# Side-chain substitutions in a minibinder against RQC P-site tRNA stabilizing factor

The target was RQC P-site tRNA stabilizing factor.

Target sequence: MIIDGNEGDNMRLDKYLKVSRIIKRRTVAKEACEGGRVSINDKIAKPSTDVKEGDIIEITFATRKLKARIINIAEHVRKENAKEMYEILEGVEDRE

Starting binder sequence: QNENLLSFYTSLKSIDPKTLDKFVKVLAKAVKAGKVSKKAMLKLRKMFPGFSPDAIDFVMQAYAPEYSRKYGVSEDDLFDAHEKAYNQ

Folding the sequences together gives this model.
């Protein structure tokens, strides 16, 4: 899954969320970050926050949370492979 | 700071799961019909009056696989219908 020779790139959090399809529209990803709903490594992140492999994303939806580790960072990922860009650490259940 | 951000945050607090399910059902019907009618647009807006469409989109993403399975439409088509219902 990891694409050889594609490293050294900084990817904005809002773009990563879109490419990984965690948040399908970039404008929505930007607003979620600006609204304090997305954290990187336990710190509320800006849309422009650069992400890297190993970073921990936490997203607070209305009644669900998602916690995931970034596995790879690639700009062009097929839709069916998008879920392989991250590893879910905590489910999106409606519980704390 | 930004009025859009305030509307987004305020909307997020008020999106309840039962109303969201009805909202998605209307979107799914529009997907199956191949268009978002004016009647559907009005119905959607009445379910979340004055809400940020982006906040609704964000909460829908938490449940997207379940809605896709429940209503038999692809996630992409569902979100495309939502975008067509509210904006460009």
């Amino acid at each position: 899954m990891i694409i050889d020779g594609n490293e050294g790139d900084n990817m904005r959090l809002d773009k990563y969320l879109k490419v990984s399809r965690i948040i399908k529209r970039r404008t929505v990803a930007k607003e979620a970050c600006e609204g304090g709903r997305v954290s990187i490594n336990d710190k509320i992140a800006k849309p422009s926050t650069d992400v890297k492999e190993g970073d921990i994303i936490e997203i607070t939806f209305a009644t669900r949370k998602l916690k995931a580790r970034i596995i790879n960072i690639a700009e062009h990922v097929r839709k069916e492979n998008a879920k392989e860009m991250y590893e879910i650490l905590e489910g999106v259940e409606d519980r704390e | 700071q930004n009025e859009n951000l305030l509307s987004f945050y305020t909307s997020l607090k008020s999106i309840d799961p039962k109303t969201l399910d009805k909202f998605v059902k209307v979107l799914a019907k529009a997907v199956k019909a191949g268009k978002v009618s004016k009647k559907a647009m009005l119905k959607l807006r009445k379910m979340f009056p004055g809400f940020s469409p982006d906040a609704i989109d964000f909460v829908m993403q938490a449940y997207a696989p379940e809605y896709s399975r429940k209503y038999g439409v692809s996630e992409d088509d569902l979100f495309d219908a939502h975008e067509k219902a509210y904006n460009q």

None of these binders was made or assayed; their structures and binding effects alike are computed predictions.

## Aromatic side chains on helices 4 and 5

The first candidate, F58W, was predicted to impair binding. In binder helix 4, F58 had nestled among target residues I23, V28, A32, R37, I59, T60 and F61. Tryptophan was perhaps too large for this mostly hydrophobic pocket, although the variant could not be placed reliably. The starting sequence remained the working design.

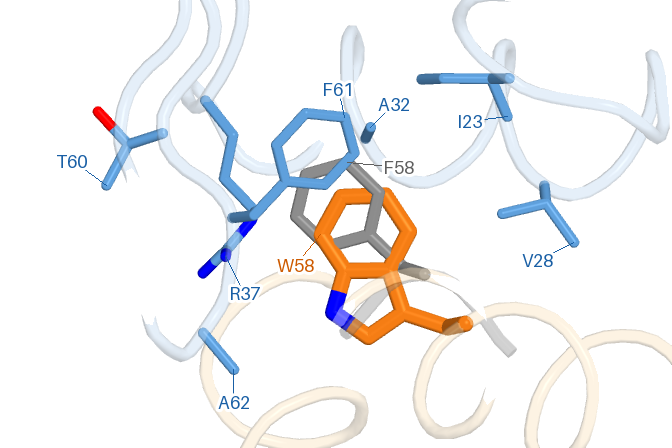
Binder substitution F58W beside target I23, V28, A32, R37 and F61, with the old side chain gray, the new one orange and target residues blue. Only one of the repeated predictions is pictured each time, with dashes for its possible hydrogen bonds; the text follows the consensus of the predictions, so the two can differ.

Judged against the working design, the F79Q candidate's predicted hold on the target was far looser. F79, in binder helix 5, had rested against target loop residue K24. An aromatic ring can cover the hydrocarbon stem of lysine, which polar glutamine presumably did less well, but the new binding geometry was uncertain.

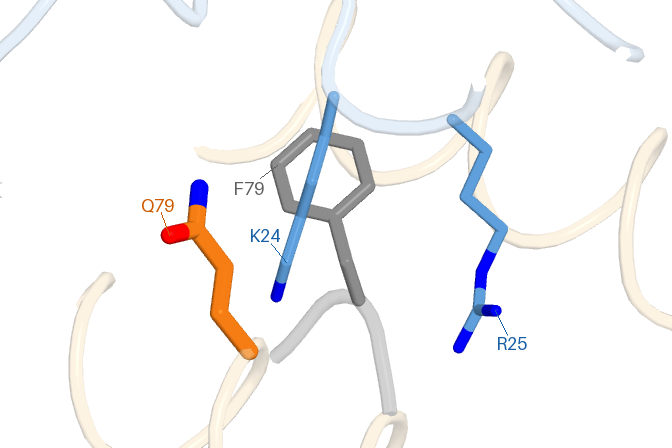
Binder substitution F79Q with target K24 and R25.

The computed effect of F79K on binding was unfavorable. It too removed the ring from target K24 and yielded no dependable model of the complex, so contacts could not explain why lysine cost less than glutamine. The binder kept F79.

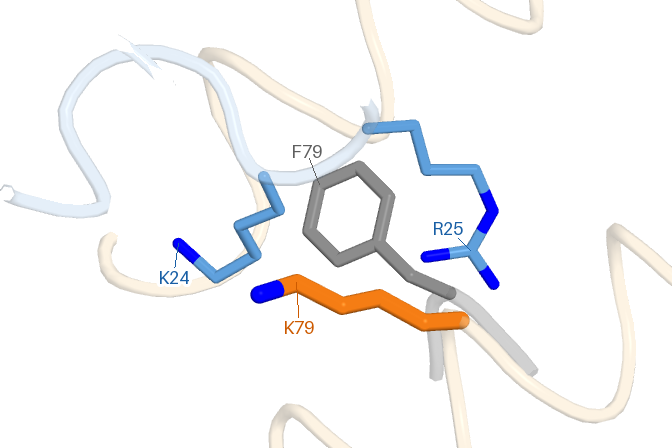
The binder's F79K variant laid onto the earlier design's pose, beside target K24 and R25.

## The target helix around E31

Predicted binding after F8H and D54K together was far worse than that of the working design. F8, in binder helix 1, had lain against target E31 and A32, and D54, in binder helix 4, against target V28 and E31. Lysine might seem a natural partner for glutamate, but the candidate's placement was unresolved and neither substitution could be blamed alone. Both were dropped.

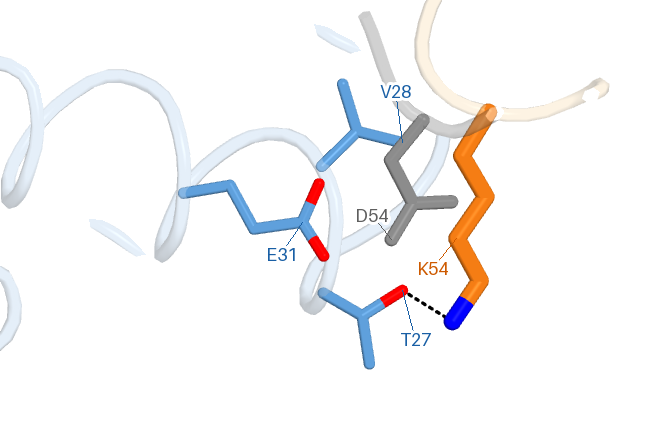
Binder substitution D54K with target T27, V28 and E31.

D54N was expected to improve binding. The binder's aspartate had held a negative charge close to that of target E31. Asparagine kept the contacts with target V28 and E31 and formed a hydrogen bond to the latter, so the gain plausibly came from trading repulsion for attraction at nearly constant size. Although binder L5 lost contact with target E34, D54N entered the working design.

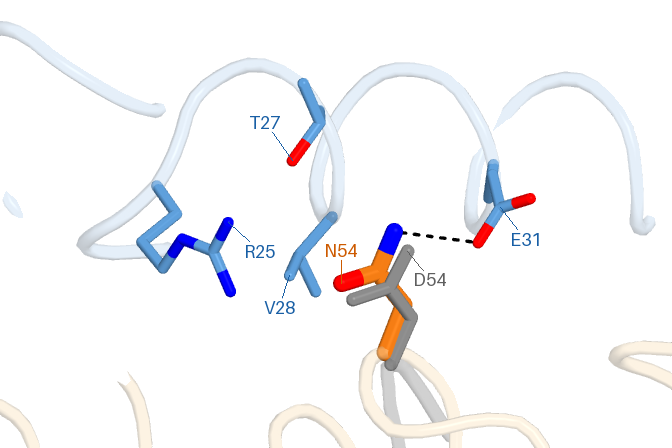
Binder substitution D54N with target R25, T27, V28 and E31.

## The pocket beside target F61

The pair L12V and A62G brought a predicted improvement and was carried forward. In binder helix 1, valine touched target R37 as leucine had. In binder helix 4, glycine gave up alanine's contact with target F61 but kept the backbone hydrogen bond to target R64. Smaller residues may have let the surfaces settle together more easily, though their separate contributions were unknown.

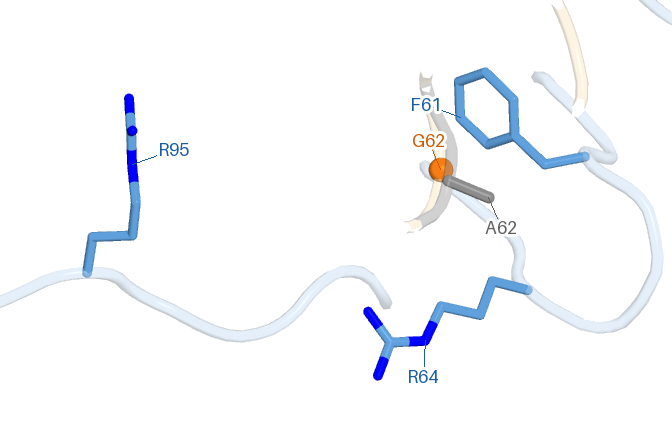
Binder substitution A62G with target F61, R64 and R95.

With F58Y, the modelled hold on the target was far looser than the working design's. Tyrosine retained all of phenylalanine's pocket neighbors and added a hydrogen bond to the backbone of target T60, so the contacts did not explain the loss. Burying a hydroxyl may have cost more than that bond repaid. Binder F58 stayed.

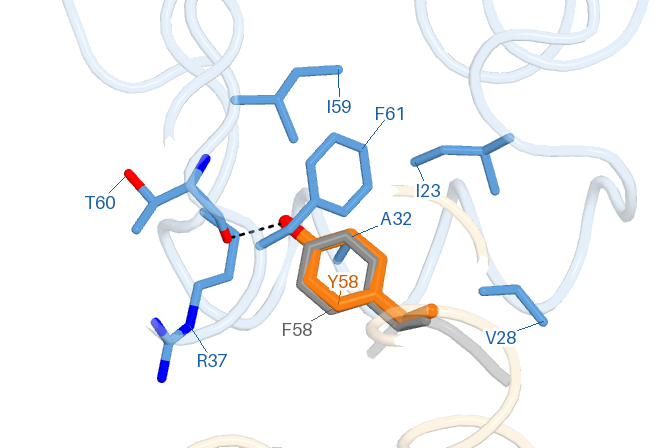
Binder substitution F58Y among target I23, V28, A32, R37, I59, T60 and F61.

Q61S had a favorable computed effect on binding. In binder helix 4, glutamine had pressed against target I23, K24 and F61, whereas serine only grazed these residues and target I22. Binder E75 regained a salt bridge to target K24 seen in the starting design, while binder F58 lost contact with target V28. The shorter side chain may have relieved crowding at the target loop. Q61S joined the working design.

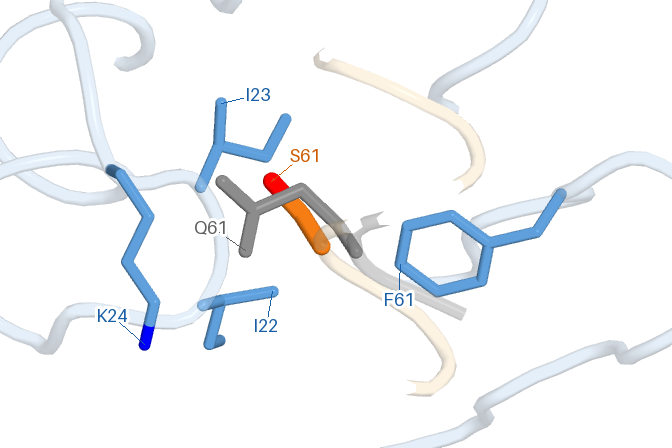
Binder substitution Q61S with target I22, I23, K24 and F61.

## The target loop from F61 to R64

Predicted binding after V59L and D76Y was on par with that of the working design. In binder helix 4, leucine reached target F61 as well as valine's partner, target A62. In binder helix 5, tyrosine replaced a salt bridge to target K79 with a glancing contact. Binder Y63 also lost its hydrogen bond to target T63. These changes may have cancelled or each mattered little, and neither substitution was kept.

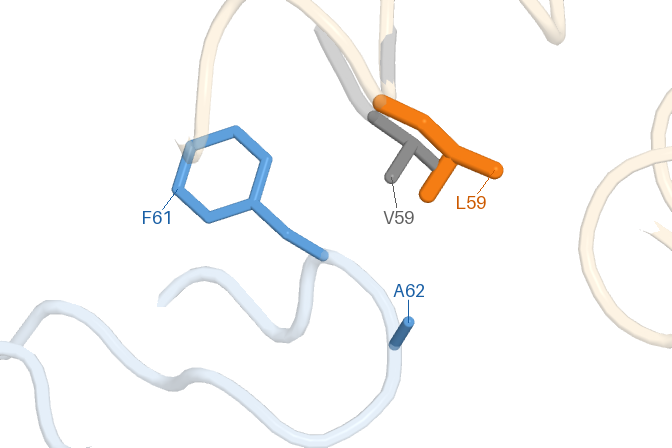
Binder substitution V59L with target F61 and A62.

E66D was expected to leave binding about as it was. The shorter acid in binder helix 4 still formed a salt bridge with target R64, whose flexible side chain could presumably accommodate either length. The working design retained E66.

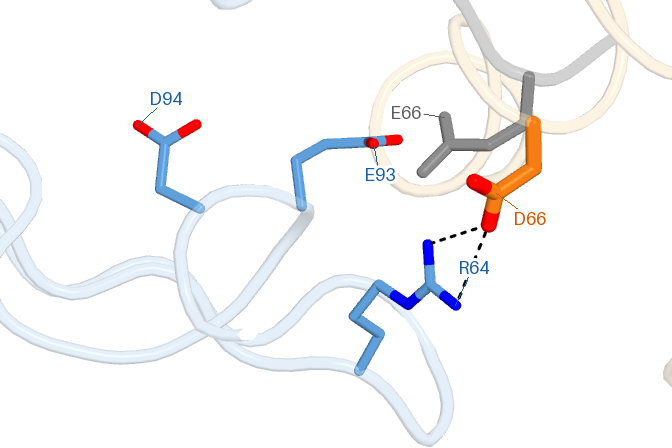
Binder substitution E66D with target R64, E93 and D94.

Together, V12L and G62A produced a large predicted impairment. Binder position 12 touched target R37 with either residue, while the restored alanine leaned on target F61 and R64 in place of glycine's backbone hydrogen bond. Contacts returned between binder L5 and target E34 and between binder F58 and target V28, yet did not rescue the candidate. The reversal supported keeping the smaller pair without showing which member mattered more.

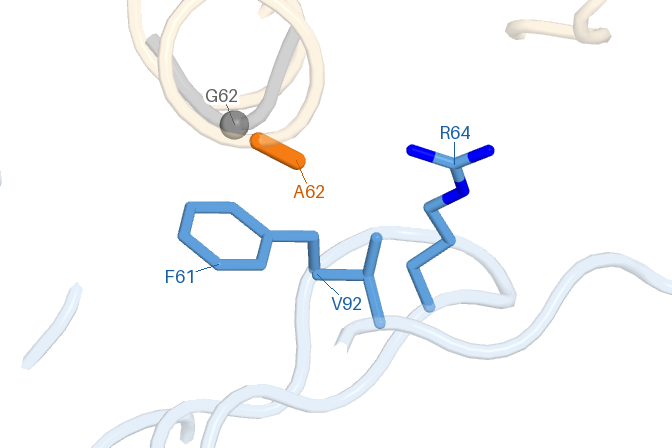
Binder substitution G62A with target F61, R64 and V92.

Compared with the working design, the G62L candidate had a far looser predicted grip. Leucine met target I59 and F61, but the backbone hydrogen bond to target R64 disappeared. Binder F58, V59 and Y63 also lost their respective interactions with target T60, A62 and T63. Bulk at this position apparently pushed helix 4 out of its fit against the loop, and glycine was retained.

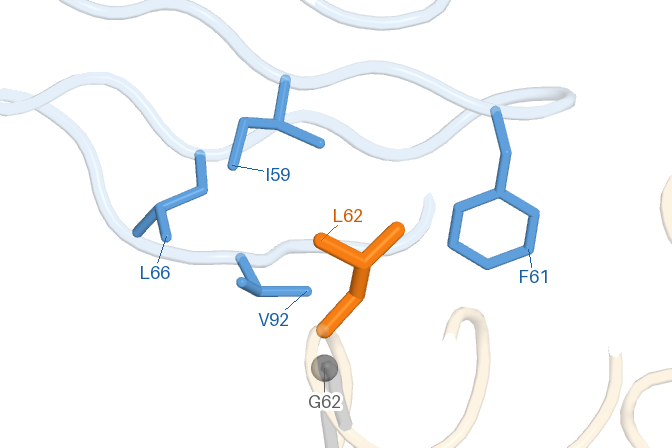
Binder substitution G62L with target I59, F61, L66 and V92.

The computed effect of E66R was essentially null, and it was not adopted. The salt bridge to target R64 gave way to neighboring positive charges, and binder G62 lost its hydrogen bond to that residue. Meanwhile, binder E83 gained a salt bridge to target R25. Either this compensated or the bonds to target R64 contributed little.

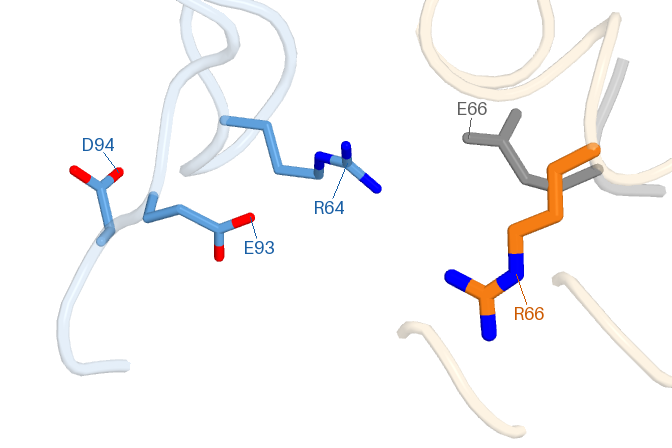
Binder substitution E66R with target R64, E93 and D94.

Modelled binding after V59I and G62F was far worse than that of the working design. Isoleucine did not maintain valine's contact with target A62. Phenylalanine reached target I59, F61, L66 and V92, and the surrounding interface rearranged: binder V12 and Y63 gained contact with target F61, but binder F58 left target T60 and binder E66 lost its salt bridge. The result echoed G62L, although V59I may have shared the blame. Both were discarded.

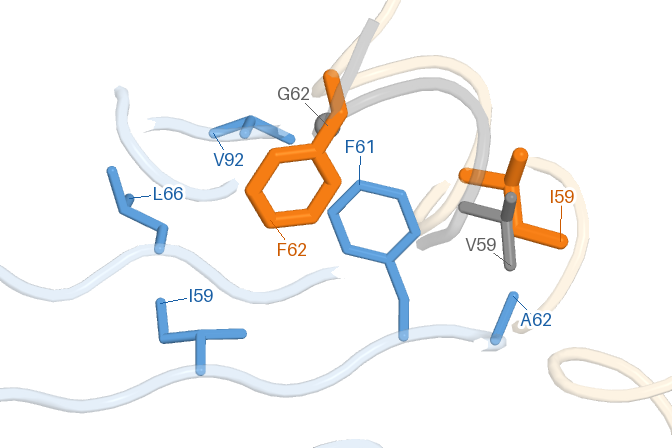
Binder substitutions G62F and V59I with target I59, F61, A62, L66 and V92.

## Binder helix 1 and its neighbors

F8S combined with F58L gave a large predicted impairment and was set aside. Serine made no lasting contact where binder F8 had covered target E31 and A32. Leucine kept target I23, A32 and F61 but no longer reached R37, I59 or T60. New contacts elsewhere, including binder V12 with target A62, apparently could not replace the lost aromatic surface, though the cost of each substitution was not isolated.

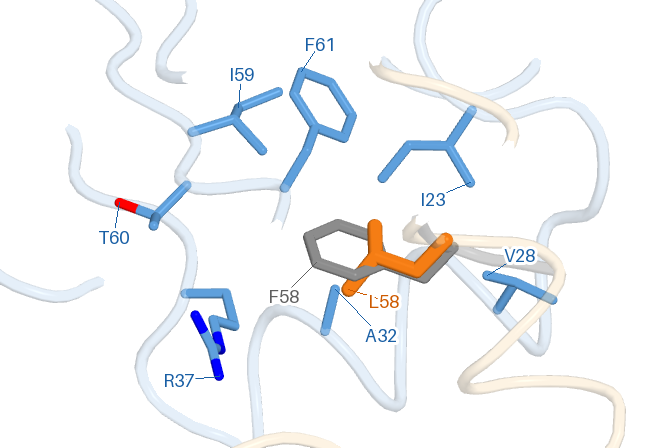
Binder substitution F58L among target I23, A32, R37, I59, T60 and F61.

Judged against the working design, the Y9E candidate's predicted hold was firmer. Tyrosine in binder helix 1 had only brushed target G35 and R37. Glutamate settled against the former and made a salt bridge with the latter, a charge pairing that probably explained the gain. Binder V12 also reached target A62, while binder N54 lost its packing against target E31 but kept the hydrogen bond. Y9E was carried forward.

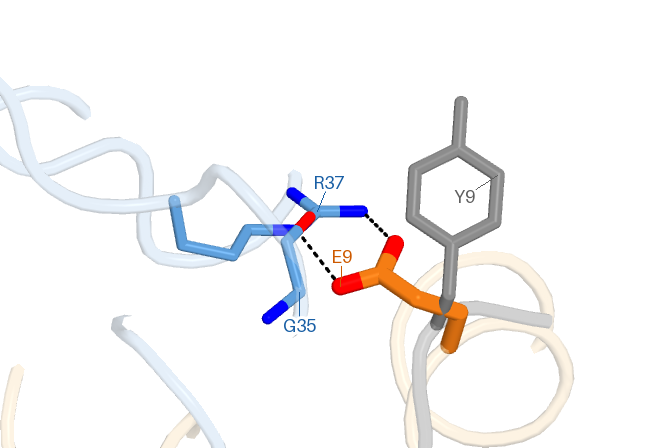
Binder substitution Y9E with target G35 and R37.

F8I had a strongly unfavorable computed effect. Isoleucine still touched target E31 and A32, but the salt bridge from binder E9 to target R37 was lost. The flat ring may have seated helix 1 in a way that a branched side chain could not, and the binder kept F8.

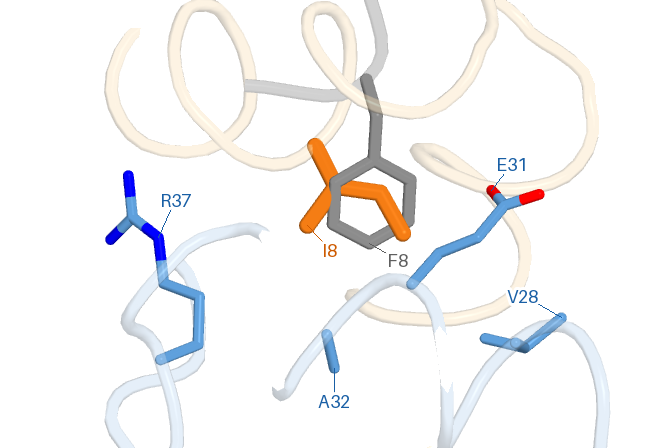
Binder substitution F8I with target V28, E31, A32 and R37.

## The flanks of binder helix 4

Predicted binding after D57A roughly matched that of the working design. Alanine touched target V28 just as aspartate had, suggesting that this contact did not require the carboxylate. The substitution was not kept.

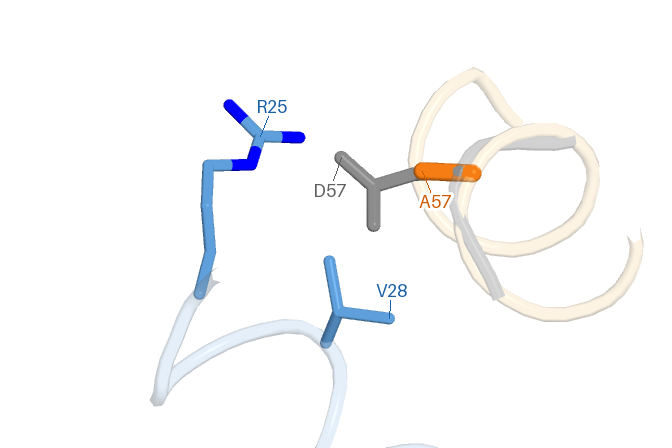
Binder substitution D57A with target R25 and V28.

P65I and E66K together were expected to leave binding essentially unchanged. Isoleucine rested on target K83, which proline had scarcely reached, and lysine exchanged the salt bridge with target R64 for contact with target E93. Binder D76 also gained packing against target K79. This region again seemed tolerant of charge reversal, and neither substitution was adopted.

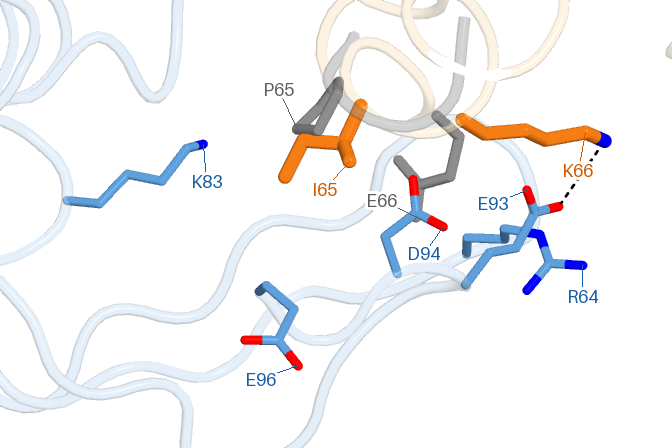
Binder substitutions P65I and E66K with target R64, K83, E93, D94 and E96.

## The whole interface

The best design of the series carried Y9E, L12V, D54N, Q61S and A62G. Its predicted binding was far better than that of the starting sequence, and its interface was modelled with confidence.

Final binder sequence: QNENLLSFETSVKSIDPKTLDKFVKVLAKAVKAGKVSKKAMLKLRKMFPGFSPNAIDFVMSGYAPEYSRKYGVSEDDLFDAHEKAYNQ

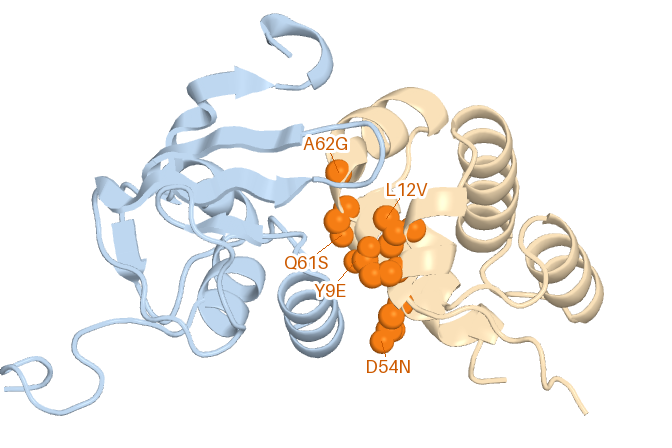
The final complex, with the target pale blue, the binder pale orange and side chains that differ from the start shown as orange spheres.

The predictions favored an interface carried by three binder phenylalanines: F8 against target E31 and A32, F58 in the pocket around target I23 and F61, and F79 against target K24. Every candidate that replaced one of them fared worse, even when position 58 remained aromatic.

Around these anchors, the predictions favored complementary polar groups and modest size. Binder N54 offered a neutral hydrogen-bond donor to target E31, and binder E9 offered a negative charge to target R37. Serine suited binder position 61, and glycine at 62 did well in combination with valine at 12. Binder positions 57 and 66 tolerated the changes tried. The features to avoid, according to the models, were an acid at binder position 54, a bulky side chain at binder position 62, and the replacement of any of the three anchoring rings.